Target, a thioesterase from Hyphomicrobiales: MSKHPEPVVTAEELEDYIVREFSQAFRDGKVYHIEDLGPGFLTLRLDTNHTHLRPGGTVSGPTLFTLADLAAYYAIMAHIGLKGLSVTTSIHLDFMRKAAPGPLYATCTLLKLGKRLVVTSVAIKDAEDDLIAHGSLTYSIPPR

Starting nanobody, numbered sequentially: EVQLVESGGGLVQAGGSLRLSCVASGITVSSSTLAWYRQPPGNERDWVATITRRNIYYADSVKGRFTVSRDNAKNTLYLQMNSLEPEDTATYYCWDFSSEIWGQGTLVTVSS

Predicted complex (target, then binder):
């Protein structure tokens, strides 16, 4: 059997839902964009601005955590349906390289899509394809 | 070891143009990731643009008006600023990603 579930919504449907249901997340502009969506994965692009940076000029750790968390959240909804009820239960993220301002790409891969537990892997890369951060994220999802 | 020296700032009327230079030593501009930042009076530093070996990225506020370029022979990074607005008034800084070193800055004042 395939270990790659098919998306149940299009990227456009998911983005429309997110904008509608989470409009306060875009108070500083729409900076998150779905770059790619396919079986068992989603790539989320962040277009960084000044709110995402450390005083030293590089992208902050909290920004990378948020990007990873959102990439997994989007990936899960793309594969189980537009229900905004998934809850993060753990995040482990290793920071491997600093990142300059510019676009960042978080690819979330669904490792286990169970009835109540989702296990994911997230890799964040910059526009030069250098690995910035990598980790695992787990989510509790509502019964379907 | 890494030094960045900005120049070209000054007073300009709104709608005008100005080119800033950043002369680098201790790094090679053509193979470095560099950025321009600006600090408006009384405010935090704000990102303007990043140039990598392959690509250039701009903040939304400057897209279409500002252009980054470099001259490898002079080891110099440029910021061409067109259609300047009073909101562009700031001290402009060149920044090296690898060393996280800042230049001293050059003041740009845009009058109405």
């Amino acid at each position: 059997m395939s270990k790659h579930p098919e998306p149940v919504v299009t990227a456009e449907e998911l983005e429309d839902y997110i904008v509608r249901e989470f409009s306060q997340a875009f108070r500083d502009g729409k900076v998150y964009h779905i770059e790619d969506l396919g079986p068992g994965f989603l790539t989320l692009r962040l277009d960084t601005n000044h709110t995402h940076l450390r005083p030293g000029g590089t992208v902050s750790g909290p920004t990378l955590f948020t990007l990873a968390d959102l990439a997994a959240y989007y990936a899960i909804m793309a594969h189980i349906g537009l229900k905004g009820l998934s809850v993060t239960t753990s995040i482990h993220l290793d920071f491997m390289r600093k990142a300059a301002p510019g676009p960042l790409y978080a690819t979330c891969t669904l490792l286990k899509l169970g009835k109540r537990l989702v296990v994911t892997s997230v890799a964040i890369k910059d526009a030069e394809d250098d690995l910035i951060a990598h980790g695992s994220l787990t989510y509790s999802i509502p019964p379907r | 070891e890494v030094q960045l020296v900005e120049s070209g700032g000054g007073l300009v009327q709104a709608g005008g143009s100005l080119r800033l230079s950043c002369v680098a030593s201790g790094i090679t501009v053509s193979s470095s990731t560099l950025a321009w930042y600006r600090q408006p009076p009384g405010n935090e530093r704000d990102w303007v643009a990043t140039i990598t070996r392959r690509n250039i990225y701009y903040a939304d506020s400057v897209k279409g008006r500002f252009t980054v370029s470099r001259d490898n022979a002079k080891n110099t990074l440029y910021l061409q600023m067109n259609s300047l607005e009073p909101e562009d008034t700031a001290t402009y800084y060149c920044w090296d990603f690898s060393s996280e070193i800042w230049g001293q800055g050059t003041l740009v004042t845009v009058s109405s």

Everything said here about structure and binding comes from computed predictions rather than measurements.

## Mutant 1: T50L and Y57W

Consider T50L with Y57W, both in CDR2, which together are predicted to improve binding. T50 hydrogen-bonds to the backbone of target P101, whereas L50 makes a nonpolar contact with target A100. W57 keeps the tyrosine's contacts with target P103 and A127 but loses G102. Better hydrophobic packing may explain the gain, though neither edit is isolated. Both carry forward.

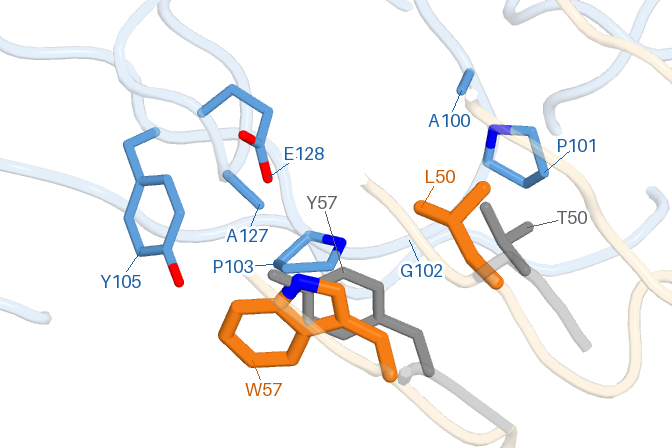
T50L and Y57W near target A100, P101, P103 and A127, with old side chains gray, new ones orange and target residues blue. Throughout, dashed lines are the polar contacts of just the one model drawn; a bond that most other predictions lack is treated as absent in the text.

## Mutant 2: R54N and S98A

R54N with S98A — predicted call: no difference. In CDR2, binder N54 replaces arginine's salt bridge to target E128 with a hydrogen bond. In CDR3, A98 still bonds to target K98 through its backbone, which needs no serine hydroxyl. Neither edit is kept.

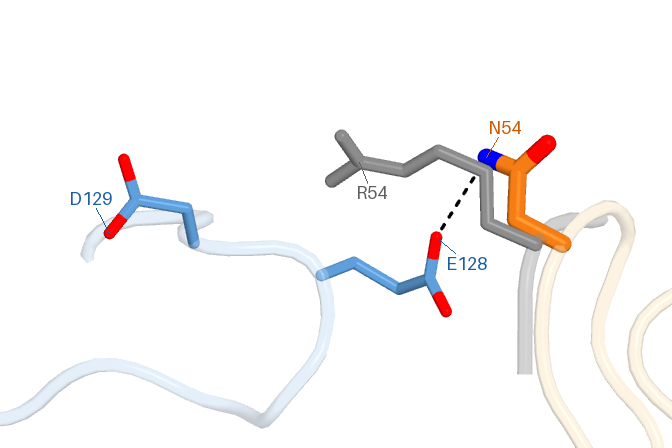
R54N beside target E128 and D129.

## Mutant 3: T33D and T52I

Against the target, the T33D/T52I mutant is predicted to perform far worse than the best design so far. T33, in CDR1, only grazes target A100, while T52, in CDR2, hydrogen-bonds to target E128. The mutant cannot be placed reliably. Isoleucine cannot make that bond and aspartate adds charge near an acidic loop, so either could be responsible.

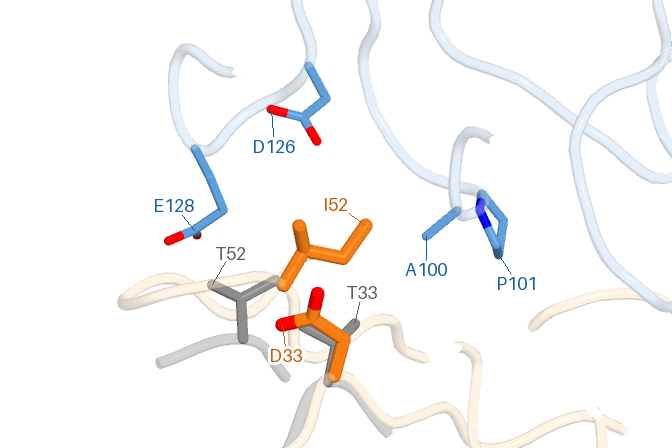
T33D and T52I laid onto the earlier pose, near target A100, D126 and E128.

## Mutant 4: E100K

The E100K mutant's affinity is estimated to be far lower than that of the best design so far. E100, in CDR3, forms salt bridges with target R54 and K98 and touches T58. Lysine would bring positive charge to an already positive site, a likely reason no convincing complex emerges.

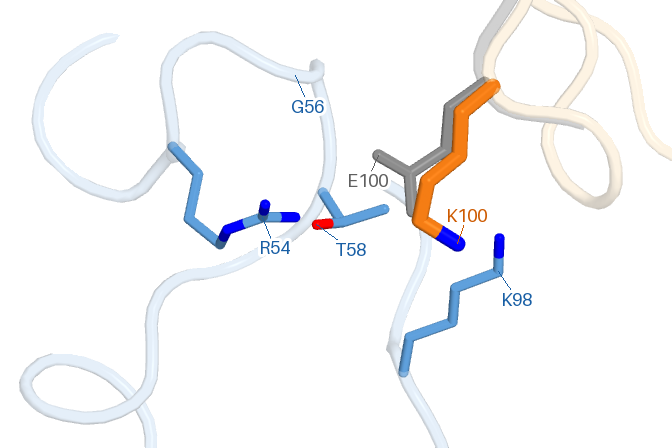
E100K laid onto the earlier pose, near target R54, T58 and K98.

## Mutant 5: R54W and N55Y

Consider R54W with N55Y, which is expected to weaken binding sharply. Both original CDR2 residues engage target E128, R54 by a salt bridge and N55 by a hydrogen bond. With aromatics there, the binding mode becomes uncertain. Bulky rings may suit this acidic loop poorly, but their effects can't be separated.

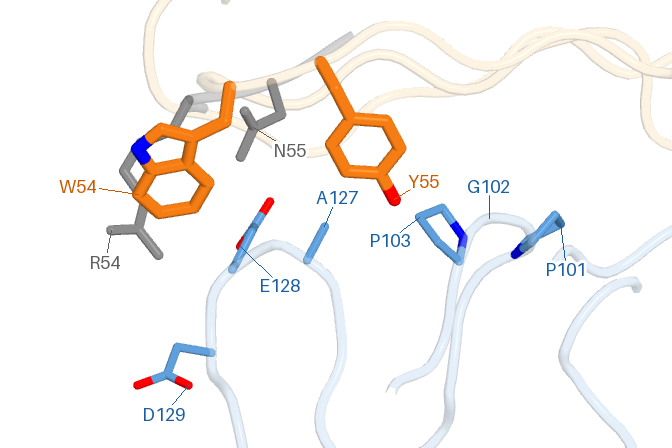
R54W and N55Y near target A127, E128 and D129.

## Mutant 6: R53K

R53K — predicted call: no real change. This CDR2 arginine only brushes target E128, and lysine finds no lasting contact. There seems to be little to lose in this design, and the charge is preserved. R53 stays.

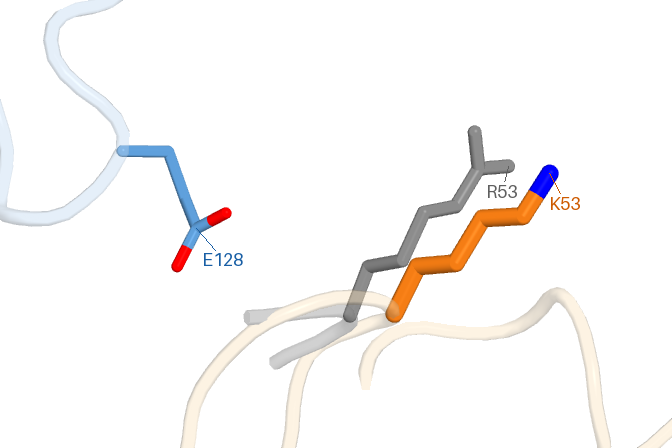
R53K beside target E128.

## Mutant 7: L50W and F97W

The L50W/F97W mutant is modelled as performing much worse than the best design so far. L50 rests on target A100, and F97, in CDR3, lies along target T58 and K98 through A100. Putting tryptophans at both may overcrowd the area around A100, and no dependable pose results.

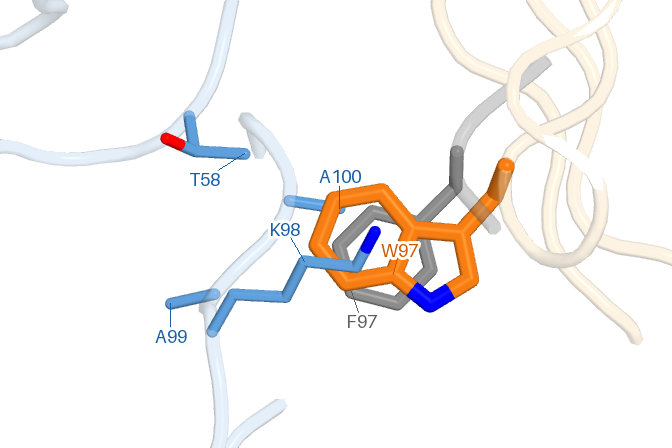
F97W near target T58, K98, A99 and A100.

## Mutant 8: L50Q

The L50Q mutant's estimated affinity is well below that of the best design so far. Leucine's contact with target A100 gives way to an unsettled complex. The smaller, polar threonine serves here in the starting design, so the trouble may be a longer side chain pushing an unpartnered amide against a nonpolar surface.

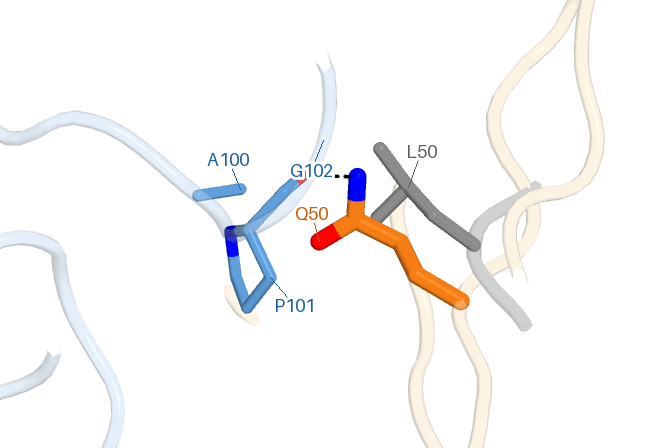
L50Q near target A100, P101 and G102.

## Mutant 9: R54K and S98A

Consider R54K with S98A, which is predicted to leave binding about the same. Binder K54 touches target E128 without the salt bridge, and A98 again keeps its backbone bond to target K98. As with mutant 2, that salt bridge looks dispensable. The edits are dropped.

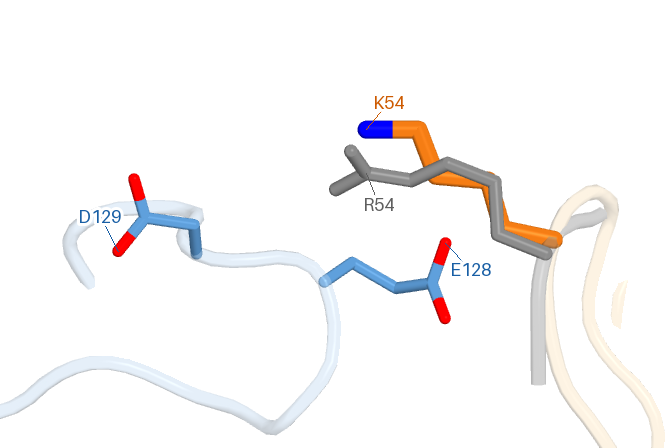
R54K beside target E128 and D129.

## Mutant 10: E100S

E100S — predicted call: much worse. Serine is too short and lacks the charge to replace glutamate's salt bridges with target R54 and K98, and the nanobody's placement becomes unreliable. Since serine adds no repulsion, losing the attraction appears damaging enough.

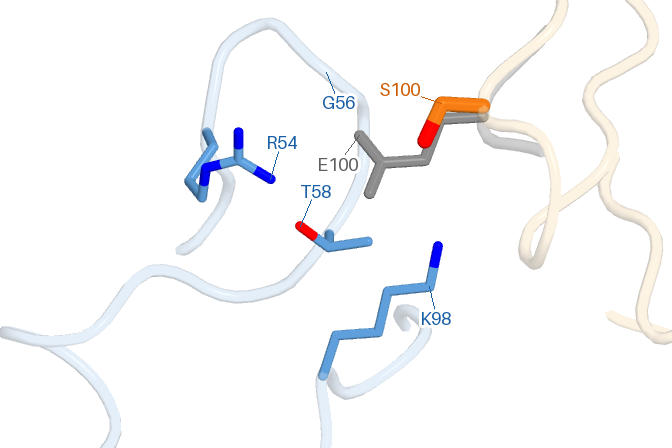
E100S laid onto the earlier pose, near target R54, T58 and K98.

## Mutant 11: T52I and F97L

In the predictions, the T52I/F97L mutant fares far worse than the best design so far. It removes the hydroxyl that bonds to target E128 and the ring that lies along target K98 through A100, leaving no trustworthy pose. T52I also appears in mutant 3, which casts suspicion on it without isolating it.

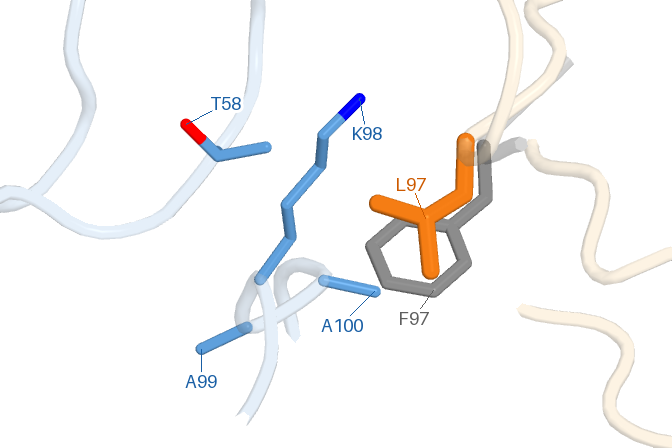
F97L near target T58, K98, A99 and A100.

## Mutant 12: T52K and F97L

The T52K/F97L mutant's affinity is estimated to be higher than that of the best design so far. K52 trades threonine's hydrogen bond for salt bridges with target D126 and D130, while still touching E128. L97 keeps contact with target K98 and A100 but gives up T58, A99 and the backbone bond.

This differs from mutant 11 only at position 52, so lysine clearly beats isoleucine there, probably by complementing the acidic loop. Whether F97L itself helps is unknown. Both edits join T50L and Y57W.

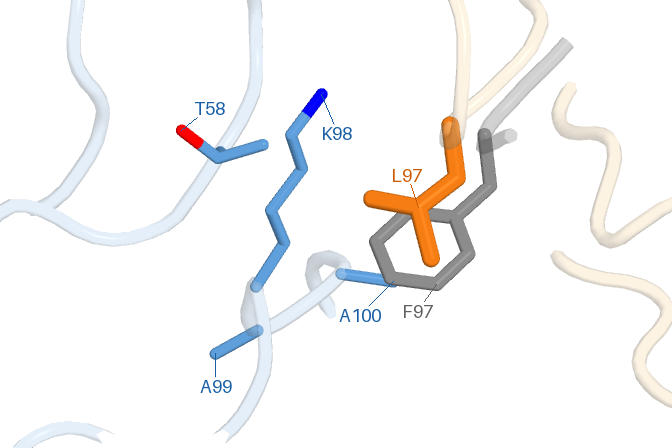
F97L beside target T58, K98, A99 and A100.

## Mutant 13: E100D

Consider E100D, which is predicted to worsen binding greatly. Aspartate keeps the charge that pairs with target R54 and K98, yet no well-defined complex forms. It is one methylene shorter, which suggests that reach matters as well as charge.

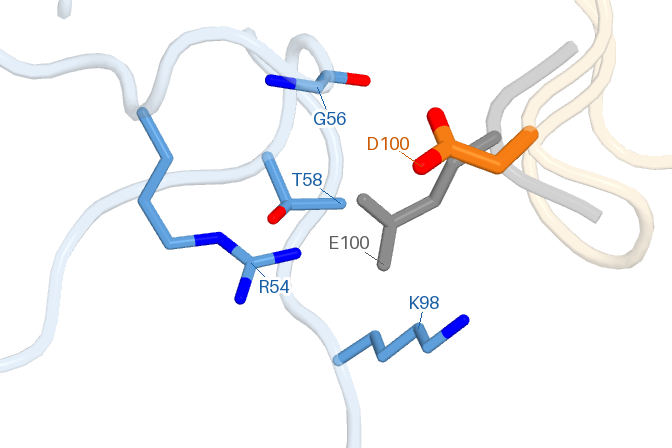
E100D near target R54, T58 and K98.

## Mutant 14: K52L and E100N

K52L with E100N — predicted call: far worse. Neutral residues replace both the lysine paired with target D126 and D130 and the glutamate paired with target R54 and K98. The pose is left in doubt. Given the other results at binder position 100, E100N alone could explain this.

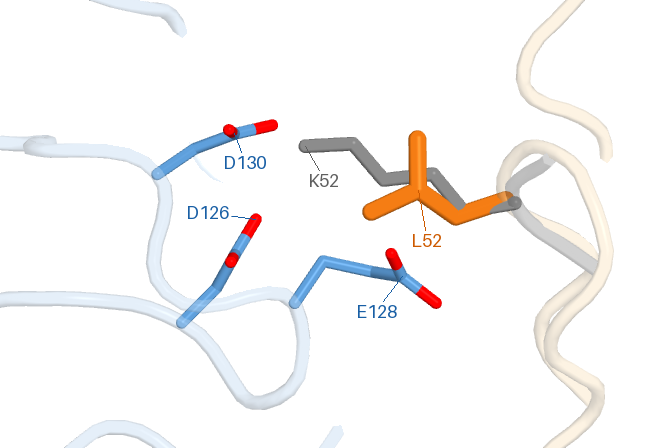
K52L laid onto the earlier pose, near target D126, E128 and D130.

## Mutant 15: L50F and W95L

Against the target, the L50F/W95L mutant is computed to do much worse than the best design so far. W95, in CDR3, hydrogen-bonds to the backbone of target G56 and covers G57, T58, A100 and P101, whereas L95 holds no consistent contact. F50 extends from target A100 to G57 and P101, but the nanobody shifts, and framework Y37 loses target L53 and P101. Losing the tryptophan is a plausible cause, though F50 may contribute.

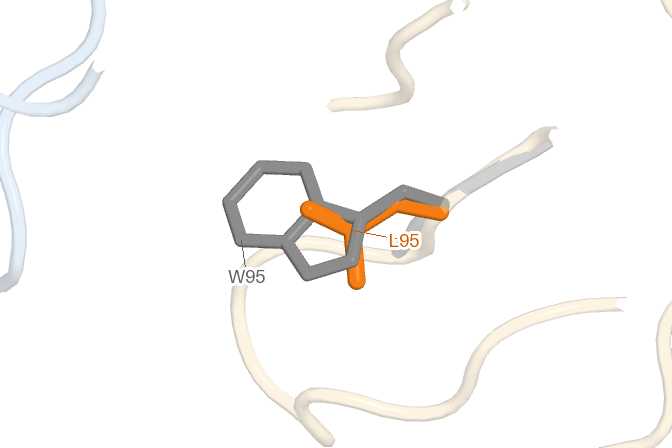
W95L with the old binder laid onto the new pose, and no target residue close enough to draw.

## Mutant 16: L97K

The L97K mutant's predicted affinity falls far below that of the best design so far. Leucine nestles against target K98 and A100, while the lysine version has no credible pose. Phenylalanine also fits here, so the site probably wants a nonpolar group and resists positive charge beside target K98.

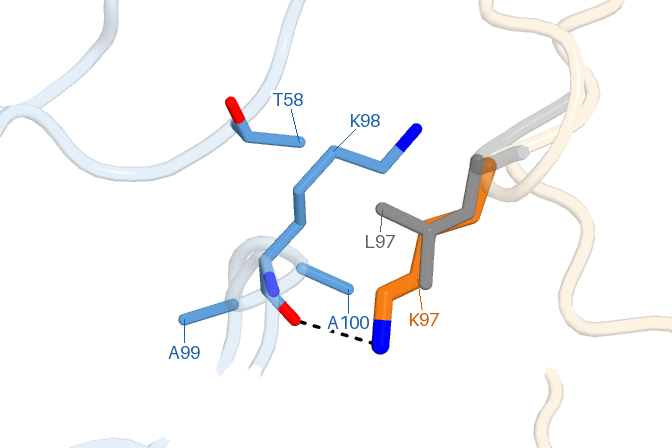
L97K near target T58, K98, A99 and A100.

## Mutant 17: W57Y

Consider W57Y, which is predicted to improve binding. The restored tyrosine keeps tryptophan's current contacts with target A127 and E128 and adds a hydrogen bond to E128, the likely source of the gain. This hints that T50L drove mutant 1's improvement, although the surrounding residues have since changed. Y57 carries forward.

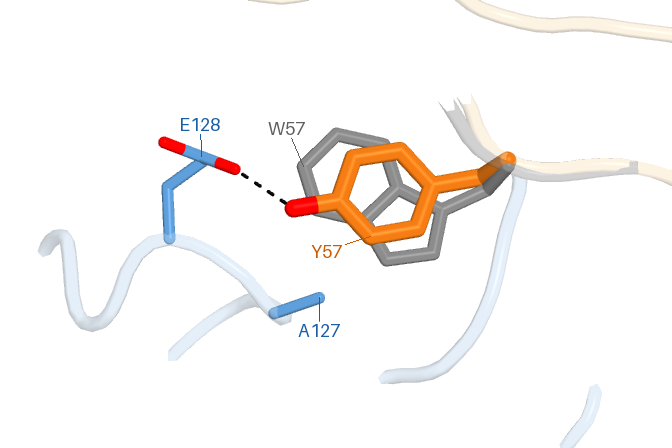
W57Y beside target A127 and E128.

## Mutant 18: W95H

W95H — predicted call: much worse. Histidine preserves the hydrogen bond to the backbone of target G56 but loses the packing against G57, T58, A100 and P101. Binder L97 also slips off target K98, and E100 off T58. The bond alone seems insufficient without tryptophan's broad ring.

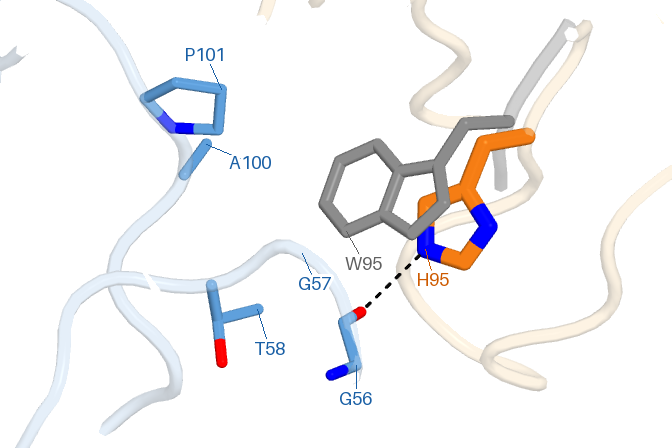
W95H near target G56, G57, T58, A100 and P101.

## What this target wants

The best design overall is mutant 17, which differs from the start by T50L, T52K and F97L. It is predicted to bind far better than the start, with a confidently modelled interface.

Final sequence: EVQLVESGGGLVQAGGSLRLSCVASGITVSSSTLAWYRQPPGNERDWVALIKRRNIYYADSVKGRFTVSRDNAKNTLYLQMNSLEPEDTATYYCWDLSSEIWGQGTLVTVSS

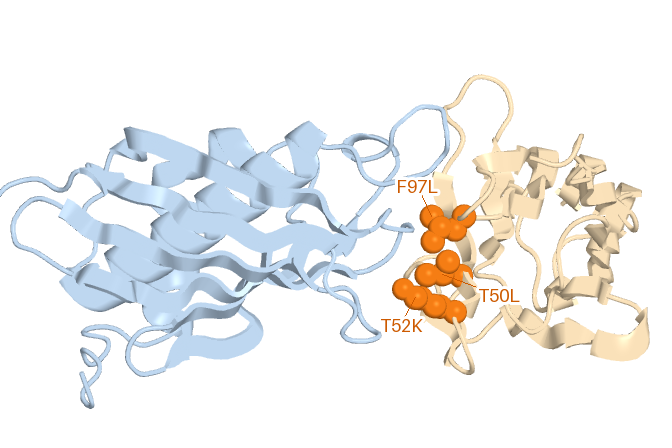
The final complex, with the target pale blue, the binder pale orange and side chains that differ from the start as orange spheres.

The predictions favor a nonpolar center on the binder: tryptophan at 95 across target G57, T58, A100 and P101, with leucine at 50 and leucine or phenylalanine at 97 beside target A100. Framework Y37, E44, D46 and W47 extend the interface toward target T48 through L53 and P101, though none is varied here.

On either side, they favor matched charges. Binder position 100 needs glutamate to reach target R54 and K98, with even aspartate falling short. The acidic loop at target D126, E128 and D130 suits lysine at binder 52 and a hydrogen-bonding tyrosine at 57, supported by R53 and N55. Binder positions 53, 54 and 98 tolerate the modest swaps tried in an earlier design.

The predictions argue against shrinking W95, replacing E100, or placing glutamine at 50 or lysine at 97. On the weaker evidence of paired edits, they also disfavor aliphatic residues at 52 and added aromatic bulk at 50, 54, 55 and 97.